Fitting a nanobody to an ester cyclase

The starting design was a nanobody modelled against an ester cyclase from the PVC group of bacteria, and it met the target mostly through its CDR3 loop. Nothing was measured in a lab: the structures were computed, and each effect was judged by how a prediction model rated the interface. Residues are numbered sequentially along each chain, not by an antibody scheme.

Target sequence: MSEANKALVRRYYAEAMGDLSGIGQLVTNTFVDHHMPPDLPPGPEGVRRFFKDVLGGIFSGLKIEIEFMLAEGDKVDCHFVVTVKHIGDFGDIKARGNVIHLPAISTFRIENGKLAEAWEIYDKDSLLQQMRA

Starting nanobody: QVQLVESGGGLVQAGASLRLSCAASGSFNSLIIYEMGWYRQAPGKQRELVAAIVSVNGRRNYADSVKGRFTISRDRAKNMVYLQMNSLKPEDTAVYYCNFLLALMGLIVGSWGQGTQVTVSS

Modelled complex:
Amino acid sequence: MSEANKALVRRYYAEAMGDLSGIGQLVTNTFVDHHMPPDLPPGPEGVRRFFKDVLGGIFSGLKIEIEFMLAEGDKVDCHFVVTVKHIGDFGDIKARGNVIHLPAISTFRIENGKLAEAWEIYDKDSLLQQMRA
Amino acid sequence: QVQLVESGGGLVQAGASLRLSCAASGSFNSLIIYEMGWYRQAPGKQRELVAAIVSVNGRRNYADSVKGRFTISRDRAKNMVYLQMNSLKPEDTAVYYCNFLLALMGLIVGSWGQGTQVTVSS
Repeated sequence: MSEANKALVRRYYAEAMGDLSGIGQLVTNTFVDHHMPPDLPPGPEGVRRFFKDVLGGIFSGLKIEIEFMLAEGDKVDCHFVVTVKHIGDFGDIKARGNVIHLPAISTFRIENGKLAEAWEIYDKDSLLQQMRA
Repeated sequence: QVQLVESGGGLVQAGASLRLSCAASGSFNSLIIYEMGWYRQAPGKQRELVAAIVSVNGRRNYADSVKGRFTISRDRAKNMVYLQMNSLKPEDTAVYYCNFLLALMGLIVGSWGQGTQVTVSS
């Protein structure tokens, strides 16, 4: 179960870096990430719209490098580094093509062999500083 | 880039009403709008919240000094926000600023308008 749950998280991020065509096999129809816009639909559609429309409007070249994962029960913690290029304005922050490197931790809850819920932690000040550099 | 333009300010007598409008223009993804609101700044004072509306659930918040007199509303399709100001008092005199708060993965960043003057004479 632990290794299967970790493999599920690896596939999720592989889909995020790709075309997301397989995401429906990885997340439940009610999947929620608490750091995605709350107006997004749950499940695979919300994930696709988040990566393609929301993030894709601000960042390009998404690269996710997993450093390590810890699994216990129905949870997986994933420590990773996100690399993106800042290509779209975000509020008063103008895009200037900066390359951003952002360490982050995601926690996933697994339900019936699929991702059901997620939480995110990252350094907001670092992200803001890199976007404004 | 997002540009916010306020309108509807002016000079009125105490007891009168005004309606402020704020239009958002430029390209942006409306899915990241977290909150829309109105702030005001009187000469020599700090900018203060007047009214705000949370995008996802429509919950409204008002400063105590304007409760019962001011009403915030929105048009989600047009990315417009309005402030109906009734029973205006001289202490409502200020520059009123429109504000949109945008949220991305918990990072909150604001966009501000240039402001519109409201002057209430006794």

The nanobody's Leu102, Leu104, Leu107 and Val109 in CDR3, along with Ile32 in CDR1, gathered around Phe90 on a target loop. Met105 reached the target's Phe50, Leu55 and Tyr122, while Leu31 lay against its Asp39, Leu40 and Val54. Val56 in CDR2 touched the target's Pro38. From the framework, Arg76 formed a salt bridge with the target's Asp39, and Gln1 a hydrogen bond with its Lys94. Each round mutated the template, meaning the best design up to that point, and was compared with it.

Round 1. L107S in CDR3 reduced predicted binding. Leucine had rested on the target's Phe90 and Leu127. Serine gave up both, instead forming a hydrogen bond with the target's Tyr122 and touching its Leu128. A small polar side chain probably could not make up for the lost hydrophobic cover, and Leu107 stayed.

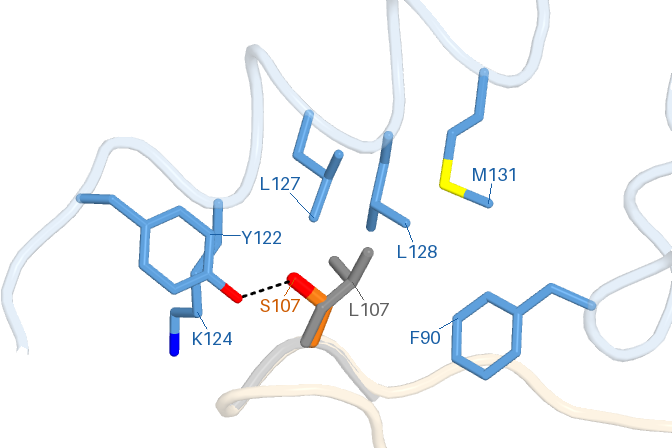
L107S near the target's Phe90, Tyr122, Leu127 and Leu128, with the old side chain in gray, the new one in orange and target residues in blue. Dashes in these pictures mark polar contacts in a single prediction; the text goes by what most predictions agree on, which may be fewer bonds.

Round 2. With V109L, also in CDR3, predicted affinity fell. Leucine kept valine's contacts with the target's Phe90 and Ile93 and reached Leu128 too, while the nanobody's Leu107 shifted from the target's Leu127 to Leu128. The longer side chain may have crowded its neighbour out of a better position. The template kept valine.

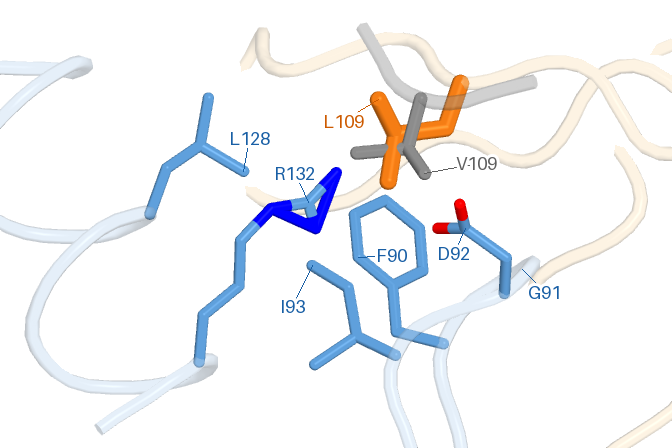
V109L among the target's Phe90, Ile93 and Leu128.

Round 3. The CDR3 mutation A103E improved predicted binding. Alanine had only grazed the target's Phe90, and glutamate did no more. Elsewhere, the nanobody's Leu107 added a contact with the target's Leu128. Glutamate's own contacts do not explain the gain, which may have come indirectly through the shape of the loop. A103E joined the template.

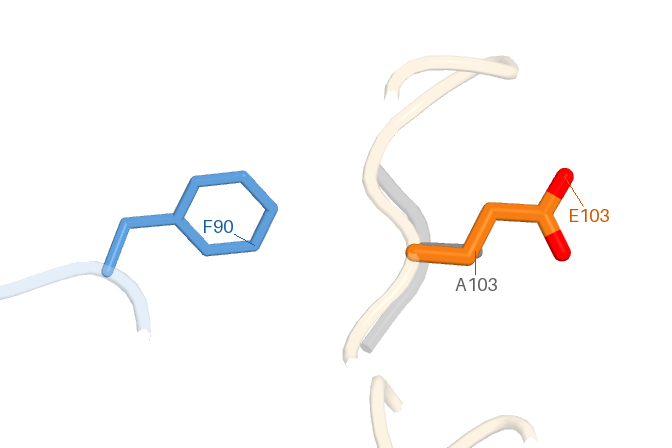
A103E beside the target's Phe90.

Round 4. L107D and V109A, made together in CDR3, left predicted binding far weaker. The model could no longer place the nanobody with confidence, so there were no new contacts to read. In the template, Leu107 had covered the target's Phe90, Leu127 and Leu128, and Val109 its Phe90, Gly91 and Ile93. Burying a charge is costly and alanine fills less space than valine, so either mutation could have hurt. Neither was kept.

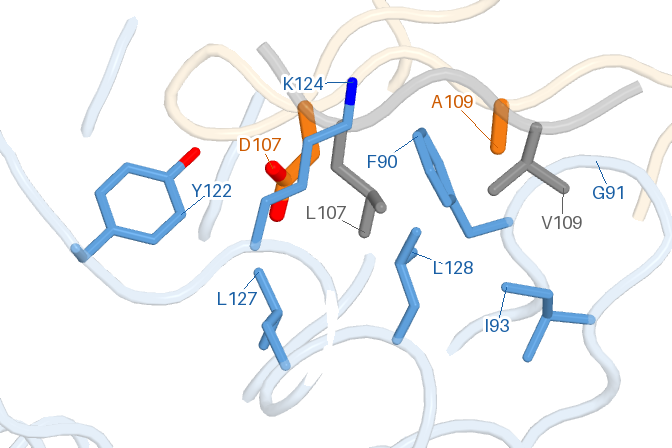
L107D and V109A with the target's Phe90, Gly91, Ile93, Leu127 and Leu128.

Round 5. V56H in CDR2 and L104F in CDR3 were together predicted to stabilize the complex. Histidine touched the target's Pro38, just as valine had. Phenylalanine kept leucine's contacts with the target's Phe59 and Phe90 and extended to Phe50, Val54, Leu55 and Ile58, mostly along a helix. An aromatic ring filling this hydrophobic pocket is an appealing explanation, although neither mutation was tested alone. Both were carried forward.

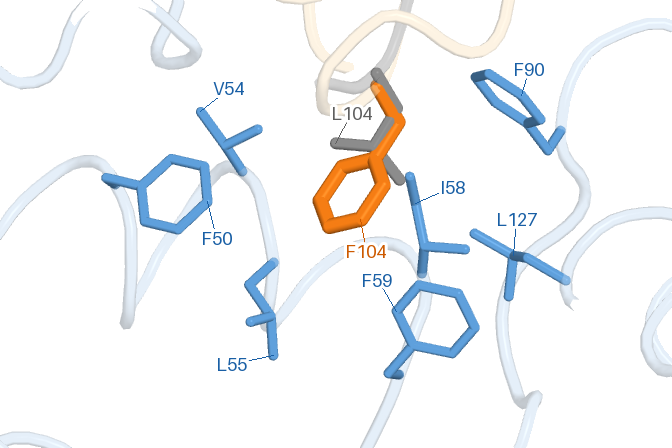
L104F among the target's Phe50, Val54, Leu55, Ile58, Phe59 and Phe90.

Round 6. Predicted affinity fell sharply with L31D in CDR1 and L102N in CDR3. Leu31 had lain on the target's Leu40 and Val54, and Leu102 on its Phe90 and Gly91, but the variant had no reliable binding geometry. Making both sites polar at once may have removed too much hydrophobic contact. This round alone could not separate the two effects, and the template stood.

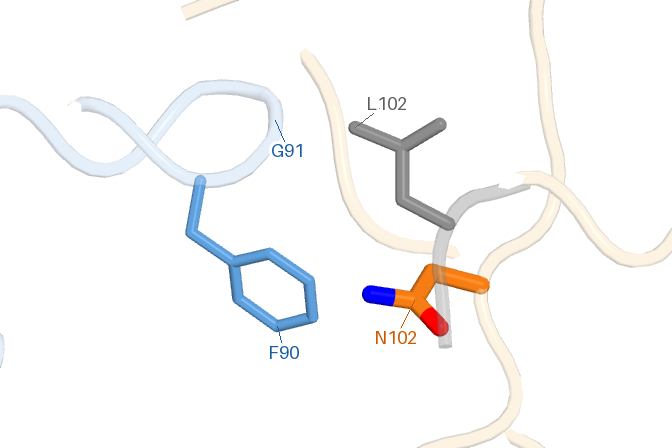
L102N near the target's Phe90 and Gly91, with the variant overlaid on the template's pose.

Round 7. L31D on its own reduced predicted binding, though less severely than the pair had. Aspartate still touched the target's Leu40 and formed a salt bridge with its Arg49, but lost Val54. An exposed salt bridge competes with water, and this one apparently did not repay the loss of leucine's packing. Leu31 remained.

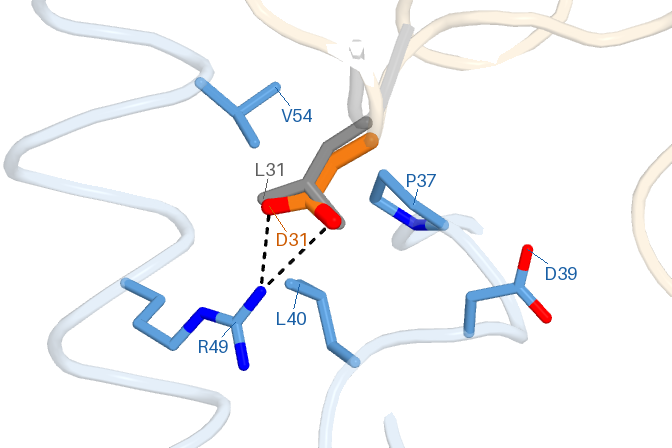
L31D with the target's Leu40, Arg49 and Val54.

Round 8. R60T in CDR2, paired with G106D in CDR3, left predicted binding essentially unchanged. Neither arginine nor threonine at position 60 had a lasting contact with the target. Gly106 had only skimmed the target's Tyr122 and Lys124, whereas aspartate lay against His35 and hydrogen-bonded to it. The new bond brought no evident net benefit, and the pair was not adopted.

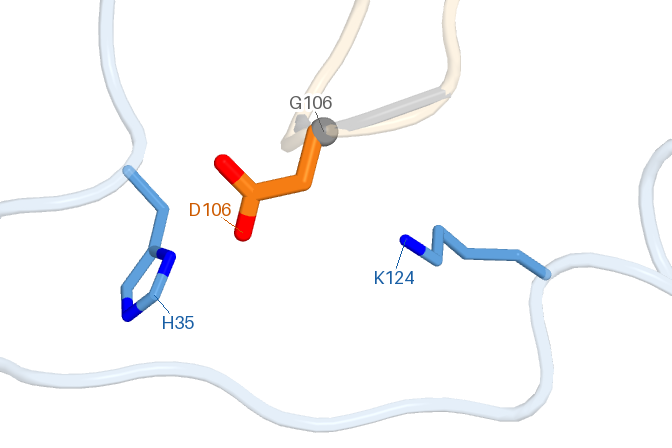
G106D near the target's His35 and Lys124.

Round 9. L31V in CDR1 and L107K in CDR3 were predicted to destabilize the complex greatly. No dependable pose emerged to replace Leu31's packing on the target's Leu40 and Val54, or Leu107's on its Phe90, Leu127 and Leu128. Valine has a shorter reach than leucine, and lysine would bring a positive charge to a hydrophobic patch near the target's Lys124. Either or both may have been responsible, and both leucines stayed.

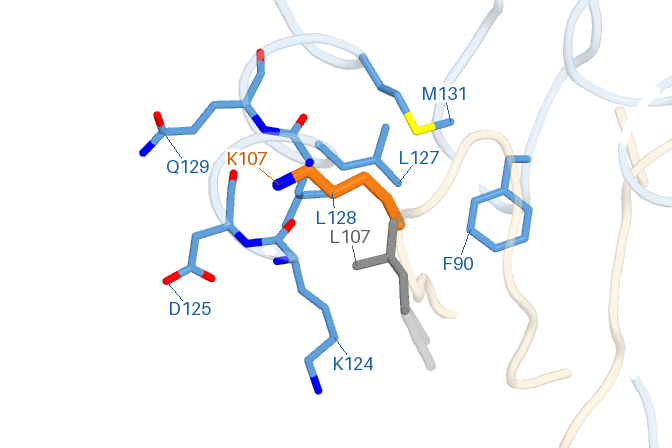
L107K near the target's Phe90, Lys124, Leu127 and Leu128, with the variant superimposed on the template's pose.

Round 10. Combining L102N and S111Q in CDR3 made predicted binding stronger. Asparagine preserved leucine's contacts with the target's Phe90 and Gly91 and added a hydrogen bond to the Gly91 backbone. Glutamine settled against the target's Gly91 and Asp92, which serine had scarcely reached. Elsewhere, the nanobody's Leu31 gained the target's Asp53, Ile32 gained Ile58, and Phe104 gained Leu127. Glycine leaves its backbone accessible, so an amide may fit well here, at least with Leu31 in place, as it was not in round 6. Both mutations entered the template.

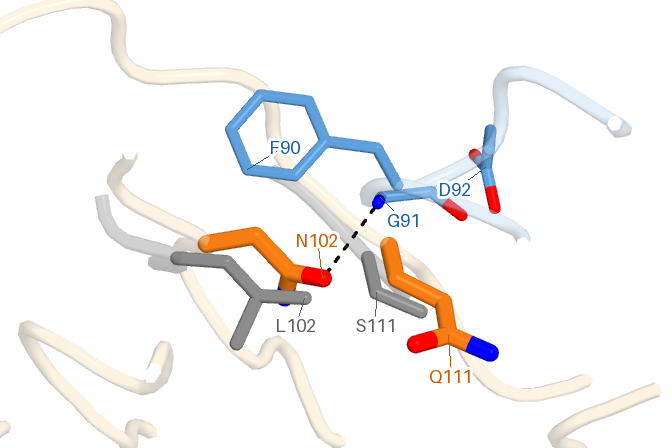
L102N and S111Q along the target's Phe90, Gly91 and Asp92.

Round 11. G106D, this time alone, made no appreciable difference to predicted binding. Aspartate again touched and hydrogen-bonded to the target's His35, where glycine had made only glancing contact with Tyr122 and Lys124. Meanwhile, the nanobody's Asn29 lost a hydrogen bond to the backbone of the target's Asp53, Phe104 lost Leu127, and Leu107 lost Leu128. The gain and losses may have cancelled out. Glycine was retained.

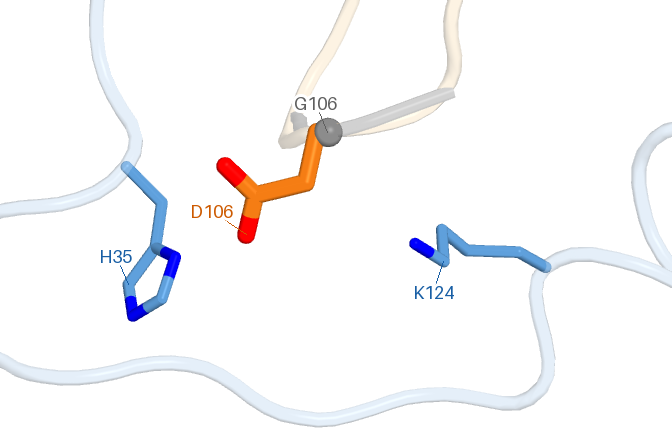
G106D with the target's His35 and Lys124.

Round 12. Predicted affinity held about level when G106D was combined with the reversion Q111S. Aspartate made the same bond to the target's His35, and the nanobody's Asn29 bond and Phe104 contact with the target's Leu127 again disappeared. Serine touched the target's Gly91 but lacked glutamine's contact with Asp92. Since the outcome matched round 11, Gln111 seemed to matter little, which suggests that L102N supplied more of the gain in round 10. The template did not change.

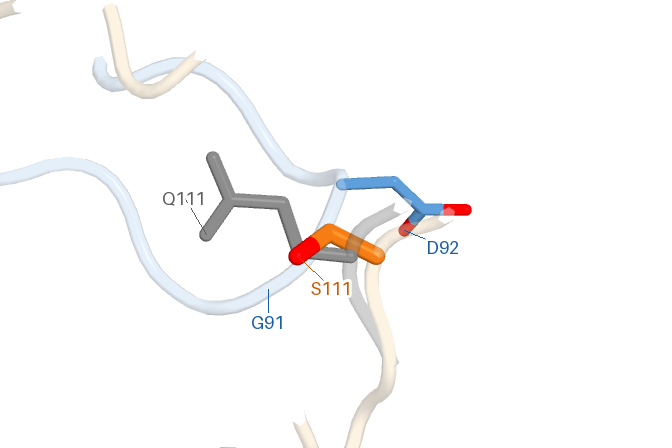
Q111S beside the target's Gly91 and Asp92.

Round 13. E103L and V109Y in CDR3 greatly reduced predicted binding. The model found no convincing arrangement for the complex. Glu103 had been at the fringe of the target's Phe90, while Val109 had nestled against its Phe90, Gly91 and Ile93. Tyrosine may have been too bulky for a site where even leucine fared poorly, but the variant also gave up the glutamate that helped in round 3. Both mutations were dropped.

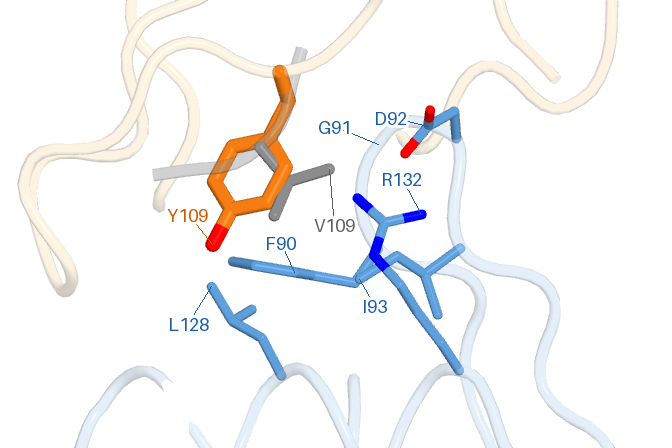
V109Y among the target's Phe90, Gly91, Asp92 and Ile93.

Round 14. L31D, made alone in the current template, sent predicted affinity steeply down. Leucine had been sitting on the target's Asp53 and Val54, and with aspartate the nanobody had no trustworthy pose. The new charge may have been repelled by Asp53, on top of the lost packing. The penalty was larger than in round 7 and echoed round 6, which also combined Asp31 with Asn102, so Asn102 may make the design more dependent on Leu31. The leucine was kept.

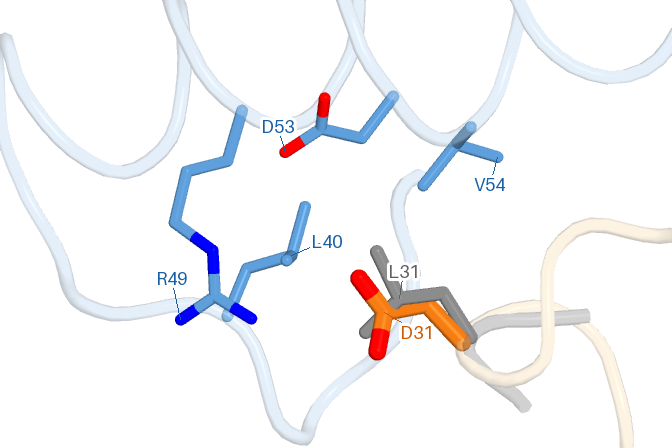
L31D near the target's Arg49, Asp53 and Val54, with the variant placed on the template's pose.

Round 15. With F104Y and Q111R in CDR3, predicted binding was much weaker. The variant could not be docked with any certainty. Phe104 had filled the pocket lined by the target's Phe50, Val54, Leu55, Ile58, Phe59, Phe90 and Leu127, and Gln111 had lain on its Gly91 and Asp92. Tyrosine's hydroxyl could be costly to bury in such nonpolar surroundings, though arginine's share of the loss is unknown. Neither mutation was taken up.

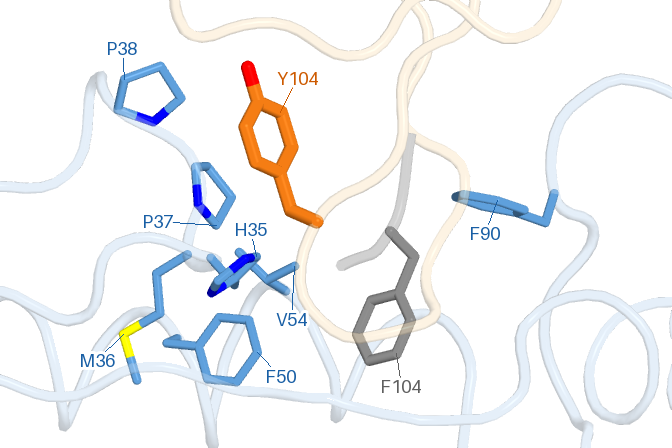
F104Y with the target's Phe50, Val54 and Phe90.

The best design overall was the one from round 10, carrying V56H, L102N, A103E, L104F and S111Q. Its predicted binding was far stronger than that of the starting design, and its interface was modelled with confidence.

Final nanobody: QVQLVESGGGLVQAGASLRLSCAASGSFNSLIIYEMGWYRQAPGKQRELVAAIVSHNGRRNYADSVKGRFTISRDRAKNMVYLQMNSLKPEDTAVYYCNFLNEFMGLIVGQWGQGTQVTVSS

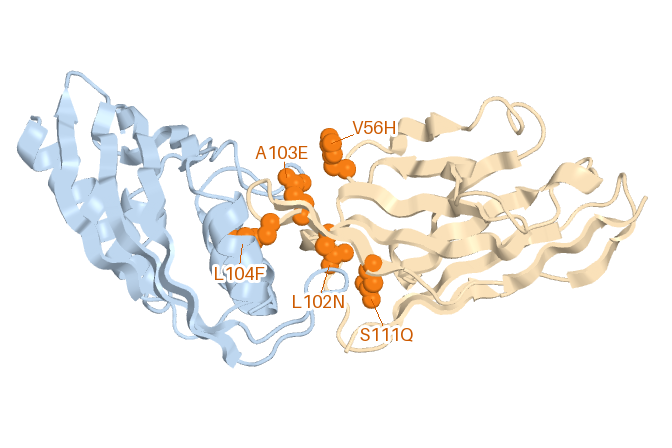
The final complex, with the target in pale blue, the nanobody in pale orange and side chains that differ from the start as orange spheres.

For this target, the predictions favor a hydrophobic CDR3 gathered around the target's Phe90. That means phenylalanine at nanobody position 104 for the pocket, leucine at 107 against the target's Leu127 and Leu128, and a compact valine at 109 beside its Ile93. In CDR1, they favor leucine at 31 on the target's Val54. The nanobody's Met105, Ile32 and Arg76 also held contacts in both the starting and final models, but were never varied.

Polar groups appear to belong at the edge, where the nanobody's Asn102 bonded to the backbone of the target's Gly91, and the backbones of Gly110 and Trp112 bonded to its Asp92. Glutamate was favored at nanobody position 103 for unclear reasons, while 106 tolerated glycine or aspartate and 111 glutamine or serine. The predictions argue against aspartate at 31, polar or charged residues at 107, larger side chains at 109 and, more tentatively, alanine at 109 or tyrosine at 104. Above all, they discourage giving up hydrophobic packing in exchange for a new hydrogen bond or salt bridge.